Student: What is the target, and where does the binder sit on it?

Tutor: It is a bacterial cytochrome c, from a family of heme-carrying electron transfer proteins. The site is an alanine-rich patch of helices and an adjoining loop.

Student: The target sequence is: MTRHVVTLALLLASPLAFAQDQGKALYTANCMACHGAKGDGNGPAAIALDPKPRSFSDAAFWEGKTNEDIKKVIKTGKPGTAMAPFPQLSDADVAALTTYLRTFEPKP

The starting design, a 79-residue minibinder, is: MKKEYRGMMSTMMSIASAKFSKSNKKHGGPNPEAQELFDKMQELFNEPGKNDEVLPGDEEIMEEFIDLFKELIKILKKQ

Structure prediction before any mutation:
Amino acid sequence: MTRHVVTLALLLASPLAFAQDQGKALYTANCMACHGAKGDGNGPAAIALDPKPRSFSDAAFWEGKTNEDIKKVIKTGKPGTAMAPFPQLSDADVAALTTYLRTFEPKP
Amino acid sequence: MKKEYRGMMSTMMSIASAKFSKSNKKHGGPNPEAQELFDKMQELFNEPGKNDEVLPGDEEIMEEFIDLFKELIKILKKQ
């Protein structure tokens, strides 16, 4: 009886941990060159860019920002800047990336 | 090399290529020093075993690629 209950519980693997790994990998691959490992806009490619990449460590950036606002910028970019669109990222990829970007938001 | 590092290198390679091409058109041909740096970057990006194979020294390769990128941009800005 007890051994079968434990076996069933092990089938409920945590998808949250998998999604966090995906978001970090997507950030490294697509964003880190410009936005940096700290999300501060000082990535190694930033010296080639004008305007400077957005800092996700800036609390003012996050003021009034919803996840849908972030997803929209990822998909469509920011016209007139070096922030190009990422139409090749699936909705799940964009959601995982957005969750990871929120980890840079300063705590209140 | 990790897949995410190849993505990072690909992004930087795209930026470097665009900047170098623009400079070449403006100046009627490549600065030889800039060409050498760009070729080294291309060589690191295109090496066998960089197709998602994780190898010892991948972090050092990434660091060298970044250093080459920064030096290339510095030269192109001075022209």

How do they meet?

Tutor: The binder's first helix lies across the target from Ala25 to Ala33 and reaches Pro44 and Ala48. Its third helix covers target Pro44, Ala45, Ile47 and Ala48. All structures and binding effects here are computed predictions, not measurements.

Student: Take a mutant with valine in place of the binder's Met8 and isoleucine in place of Lys19. Stronger binder, weaker binder, or no change?

Tutor: Weaker, by prediction. Met8 rests against target Met32, Ala33 and Pro44, with a backbone hydrogen bond to Ala29. The shorter valine meets only Thr28 and Ala33. Isoleucine cannot make the hydrogen bond from Lys19 to the backbone of target Ala48. Either loss could matter, and the starting sequence remains the working design.

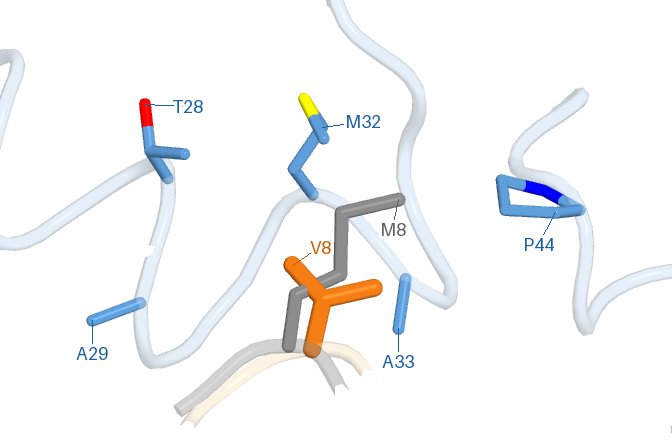
Valine in place of Met8 near target Thr28, Met32, Ala33 and Pro44, with the old side chain gray, the new one orange and target residues blue. Only one of the repeated predictions is pictured each time, with dashes for its possible hydrogen bonds; the text goes by what most predictions agree on, which may be fewer bonds.

Student: Does proline in place of Gly7, with phenylalanine in place of Ile15, help or hurt?

Tutor: It is predicted to hurt badly, leaving no reliable placement for the binder. Gly7 originally grazes target Ala29, and Ile15 grazes Cys34, Ala45, Ala48 and Leu49. Proline may disrupt the helix, or phenylalanine may be too bulky.

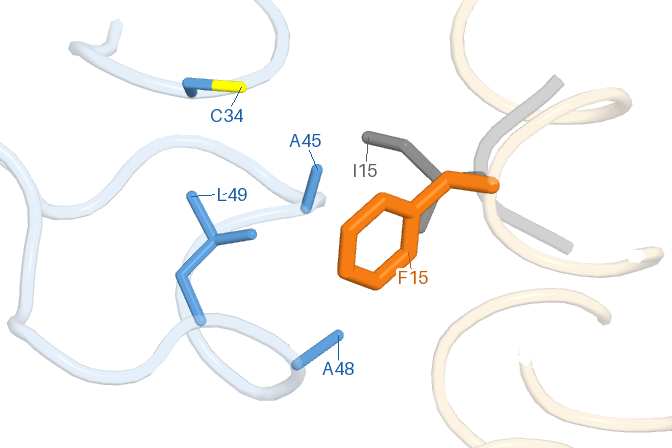
Phenylalanine in place of Ile15, with target Cys34, Ala45, Ala48 and Leu49.

Student: How do asparagine in place of Glu4 and alanine in place of Met8 alter recognition of the target?

Tutor: Predicted recognition worsens sharply, and the binding arrangement becomes uncertain. Glu4 normally lies along target Ala25, Thr28 and Ala29, next to the patch Met8 covers. Shortening both plausibly removes much of that helix's grip.

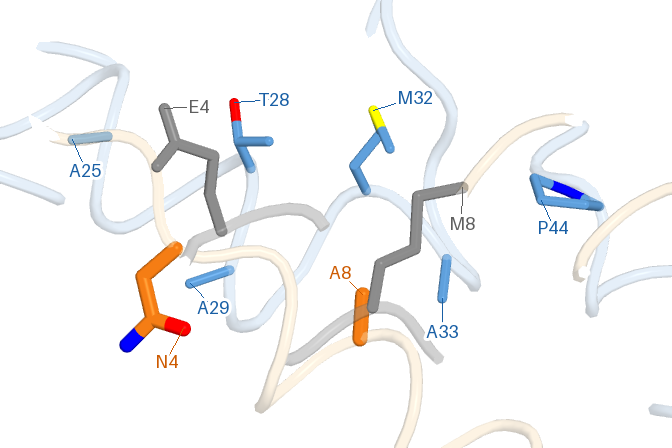
Alanine in place of Met8 and asparagine in place of Glu4, with target Ala25, Thr28, Ala29, Met32, Ala33 and Pro44.

Student: Would glutamine in place of Gly7 and aspartate in place of Lys19 make the binder better?

Tutor: Probably not; predicted binding looks about the same. Glutamine settles against target Ala29 and hydrogen-bonds to Asn30. However, aspartate gives up the bond to target Ala48, and the binder's Met8 loses its bond to Ala29. Gains and losses may cancel, and neither mutation is kept.

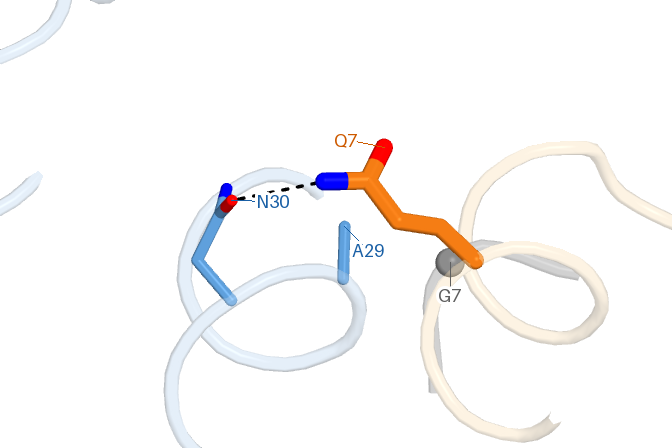
Glutamine in place of Gly7, with target Ala29 and Asn30.

Student: Is a mutant with alanine in place of Met8 and methionine in place of Ile66 stronger, weaker or unchanged?

Tutor: Much weaker, as modelled. Methionine at 66 touches target Pro44 just as isoleucine does, but alanine at 8 only skims Thr28, Ala29, Met32 and Ala33 and no longer reaches Pro44. That points to the loss of Met8's long nonpolar side chain.

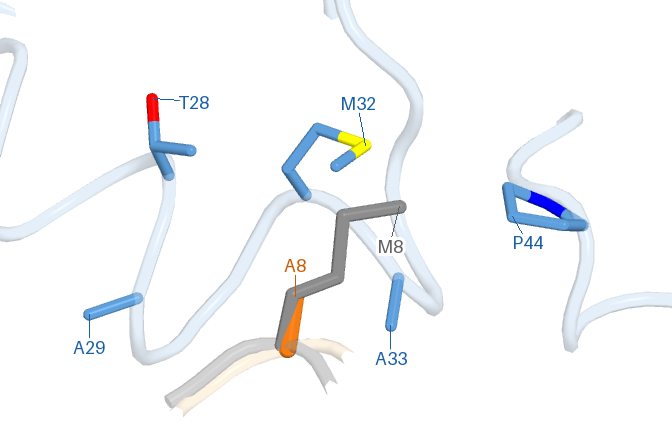
Alanine in place of Met8, with target Thr28, Ala29, Met32, Ala33 and Pro44.

Student: Do isoleucine in place of Thr11 and glutamine in place of Glu63 help or hurt?

Tutor: They are predicted to help, and both enter the working design. Thr11 only brushes target Ala29 and Ala33, whereas the larger, nonpolar isoleucine fits against Asn30. Position 63 has no lasting target contact either way. Isoleucine is the likelier cause, though removing a negative charge could contribute.

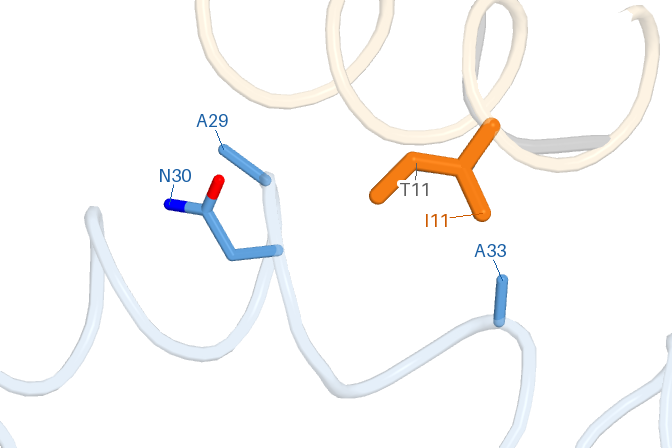
Isoleucine in place of Thr11, with target Ala29, Asn30 and Ala33.

Student: What happens to recognition with serine in place of the new Ile11 and leucine in place of Lys70?

Tutor: It worsens greatly in the prediction. Little serine loses the contact with target Asn30 and just grazes Ala29 and Ala33. Lys70 lays its long side chain against target Pro44 and Ile47, which leucine hardly meets. Both helices seem to loosen their hold.

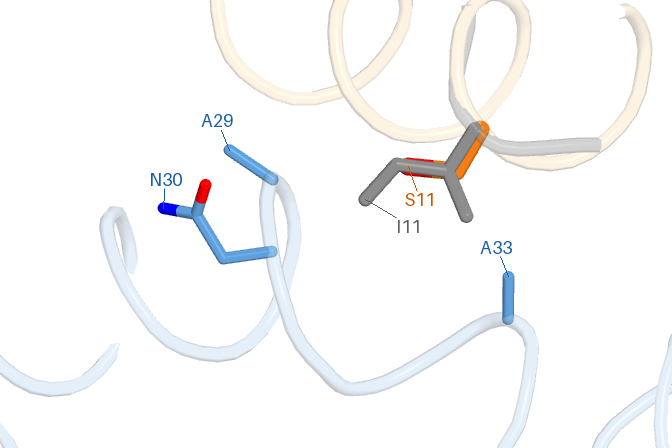
Serine in place of Ile11, with target Ala29, Asn30 and Ala33.

Student: Would isoleucine in place of Met8 and tyrosine in place of Ile73 improve the binder?

Tutor: Probably not; predicted binding looks far worse. Isoleucine keeps target Met32 and Ala33 but loses Pro44 and the Ala29 bond. Tyrosine preserves Ile73's contacts with target Ile47 and Ala48 and adds a hydrogen bond to the Ile47 backbone. Yet the binder's Met12 shifts from Ala33 to Ala45, and its Lys70 loses Pro44 and Ile47. Branching at 8 or bulk at 73 may disturb the fit.

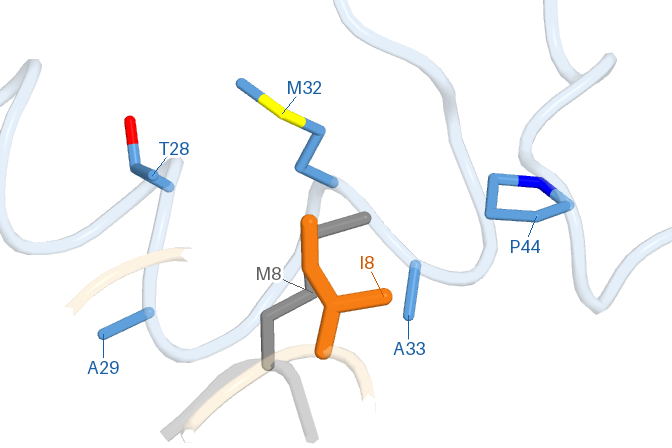
Isoleucine in place of Met8, with target Thr28, Ala29, Met32, Ala33 and Pro44.

Student: How would you sort leucine in place of Ile15 with tyrosine in place of Lys19: stronger, weaker or no change?

Tutor: No real change is predicted, so neither is kept. Leucine, like isoleucine, makes only glancing contact around target Cys34 and Ala45. Tyrosine still leans on target Ala48 without lysine's hydrogen bond, which suggests that bond is dispensable.

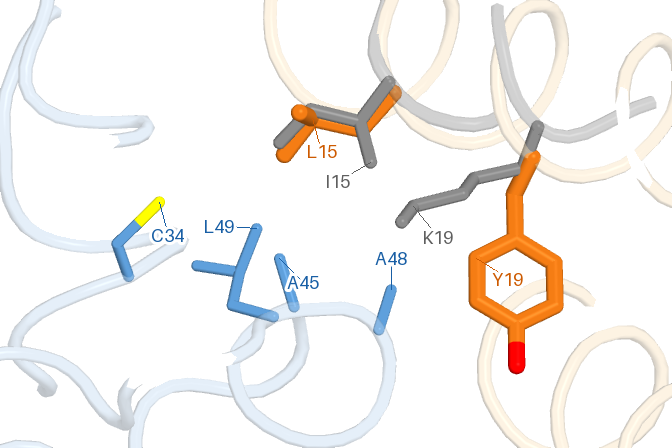
Leucine in place of Ile15 and tyrosine in place of Lys19, with target Cys34, Ala45, Ala48 and Leu49.

Student: Does aspartate in place of Glu4, again with leucine in place of Ile15, help or hurt?

Tutor: It hurts predicted binding severely. Aspartate keeps the charge but is one carbon shorter, losing target Ala25 and scarcely reaching Thr28 and Ala29. Leucine now sits against target Ala48 and Leu49. Since the previous mutant tolerates that leucine, lost reach at position 4 is the likelier problem.

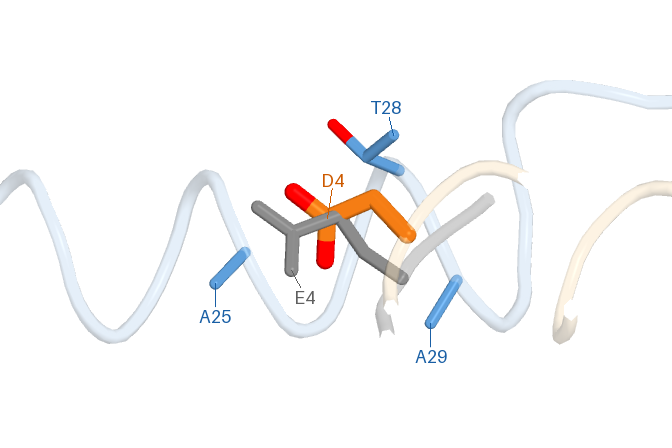
Aspartate in place of Glu4, with target Ala25, Thr28 and Ala29.

Student: How does recognition respond to tyrosine in place of Phe69 and arginine in place of Lys77?

Tutor: It is predicted to worsen. Phe69 covers target Ala45 and Ala48. Tyrosine hydrogen-bonds to the Ala45 backbone and trades Ala48 for Ile47. Arginine retains lysine's bond to the target's Ile47 backbone, and the binder's Ile15 gains contact with Leu49. The contacts don't readily explain the decline.

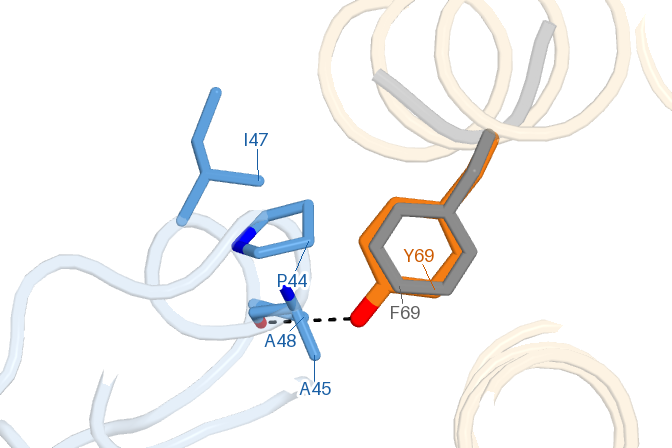
Tyrosine in place of Phe69, with target Pro44, Ala45, Ile47 and Ala48.

Student: Would glutamate in place of Lys19 and phenylalanine in place of Lys70 make it better?

Tutor: Probably not; the prediction is far worse, with no dependable bound arrangement. The lysines normally contact target Ala48 and the Pro44 and Ile47 pair, respectively. An earlier mutant tolerates aspartate at 19, so suspicion leans toward a rigid ring fitting poorly at 70.

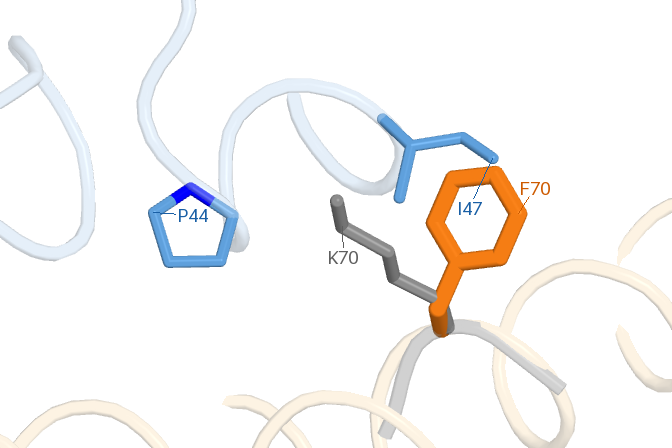
Phenylalanine in place of Lys70, with target Pro44 and Ile47.

Student: Stronger, weaker or unchanged with asparagine in place of Glu4 and arginine in place of Met12?

Tutor: Far weaker in the prediction, again without a trustworthy placement. Asparagine may be too short for Glu4's patch on the target. Met12 lies against target Ala33 and Pro44, nonpolar surfaces that offer arginine's charge no partner. Either mutation could be responsible.

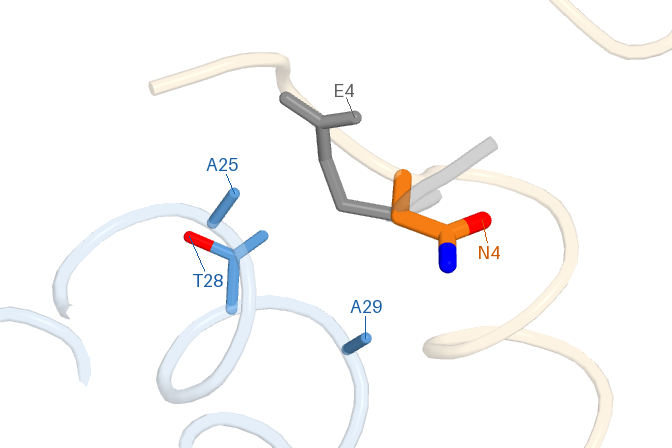
Asparagine in place of Glu4, laid onto the working design's pose, with target Ala25, Thr28 and Ala29.

Student: Do leucine in place of Tyr5 and glutamine in place of Lys70 help or hurt?

Tutor: They help predicted binding, and both join the working design. Leucine retains only a trace of tyrosine's contact with target Thr28. Glutamine keeps lysine's contact with target Ile47, and its amide hydrogen-bonds to the Pro44 backbone. The binder's Met12 also gains Ala45. The new bond is a plausible cause, but neither mutation appears alone.

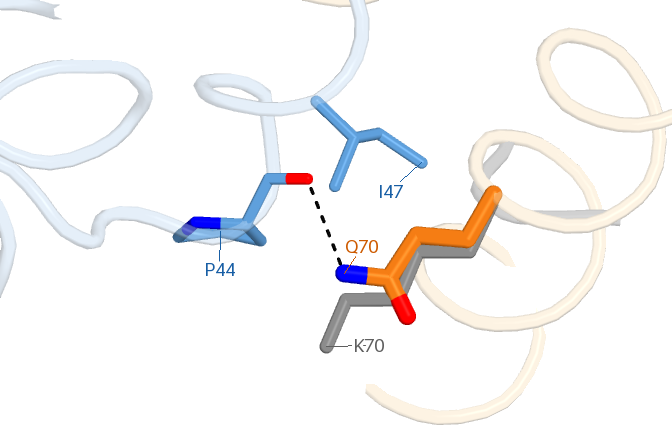
Glutamine in place of Lys70, with target Pro44 and Ile47.

Student: How do isoleucine in place of the binder's Leu44 and leucine in place of Lys74 affect recognition?

Tutor: Predicted recognition is essentially unchanged, so the working design stands. These positions, in the second and third helices, make no persistent target contact before or after.

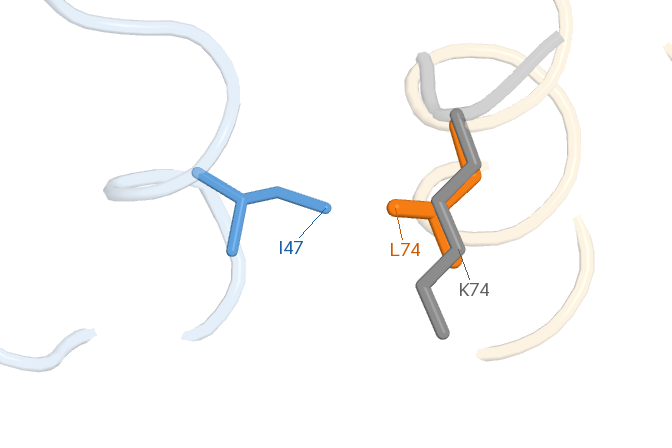
Leucine in place of Lys74, with target Ile47.

Student: Would phenylalanine in place of Met13 and aspartate in place of the binder's Asn31 improve it?

Tutor: Probably not; modelled binding looks much the same. Neither position, one in the first helix and one in a loop, engages the target with either side chain, so both mutations are dropped.

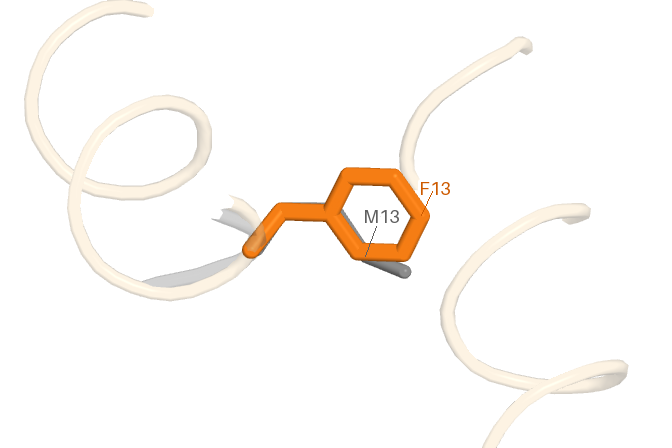
Phenylalanine in place of Met13, with no target residue close enough to draw.

Student: Where do glycine in place of Ser14 and arginine in place of Ala18 fall: stronger, weaker or no change?

Tutor: No appreciable change is predicted, and neither is kept. Both lie in the first helix, but neither old nor new residues hold any contact with the target.

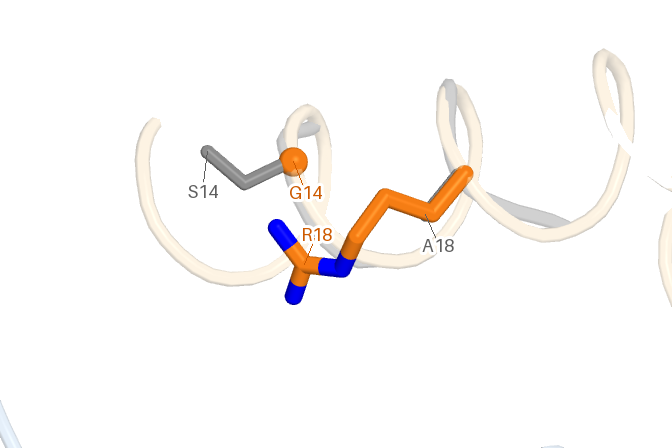
Glycine in place of Ser14 and arginine in place of Ala18, with no target residue close enough to draw.

Student: Which design comes out best overall?

Tutor: The one with leucine in place of Tyr5, isoleucine in place of Thr11, glutamine in place of Glu63 and glutamine in place of Lys70. It is predicted to bind far better than the start, with a confidently modelled interface.

Its sequence is: MKKELRGMMSIMMSIASAKFSKSNKKHGGPNPEAQELFDKMQELFNEPGKNDEVLPGDEEIMQEFIDLFQELIKILKKQ

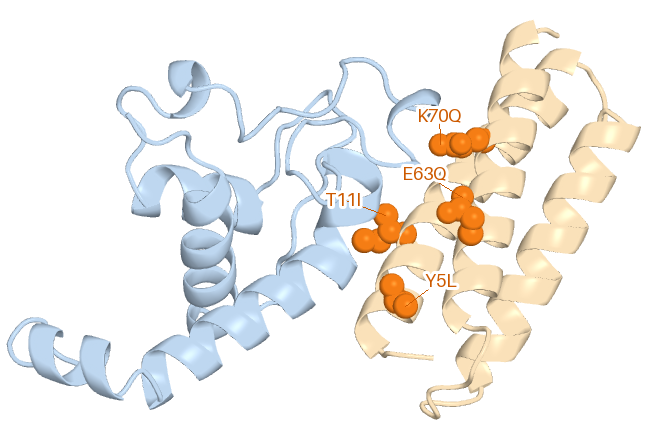
The whole final complex, with the target pale blue, the binder pale orange and side chains that differ from the start as orange spheres.

Student: So what does this target want from a binder?

Tutor: The predictions favor side chains long enough to reach its small nonpolar residues, though paired mutations make individual roles inferences. On the binder's first helix, that means Glu4 along target Ala25, Thr28 and Ala29, flexible Met8 and Met12 over Ala33 and Pro44, and nonpolar Ile11 against Asn30. Position 19, by target Ala48, is more forgiving.

On the third helix, they favor hydrophobic Ile66, Phe69 and Ile73 over the target's stretch from Pro44 to Ala48, with Gln70 and Lys77 donating hydrogen bonds to its backbone.

They argue against shorter side chains at binder positions 4, 8 and 11, branching at 8, and leucine or phenylalanine at 70. Proline at 7, arginine at 12, phenylalanine at 15 and tyrosine at 69 or 73 are also suspect. An extra hydrogen bond seems worthwhile only when the surrounding fit survives.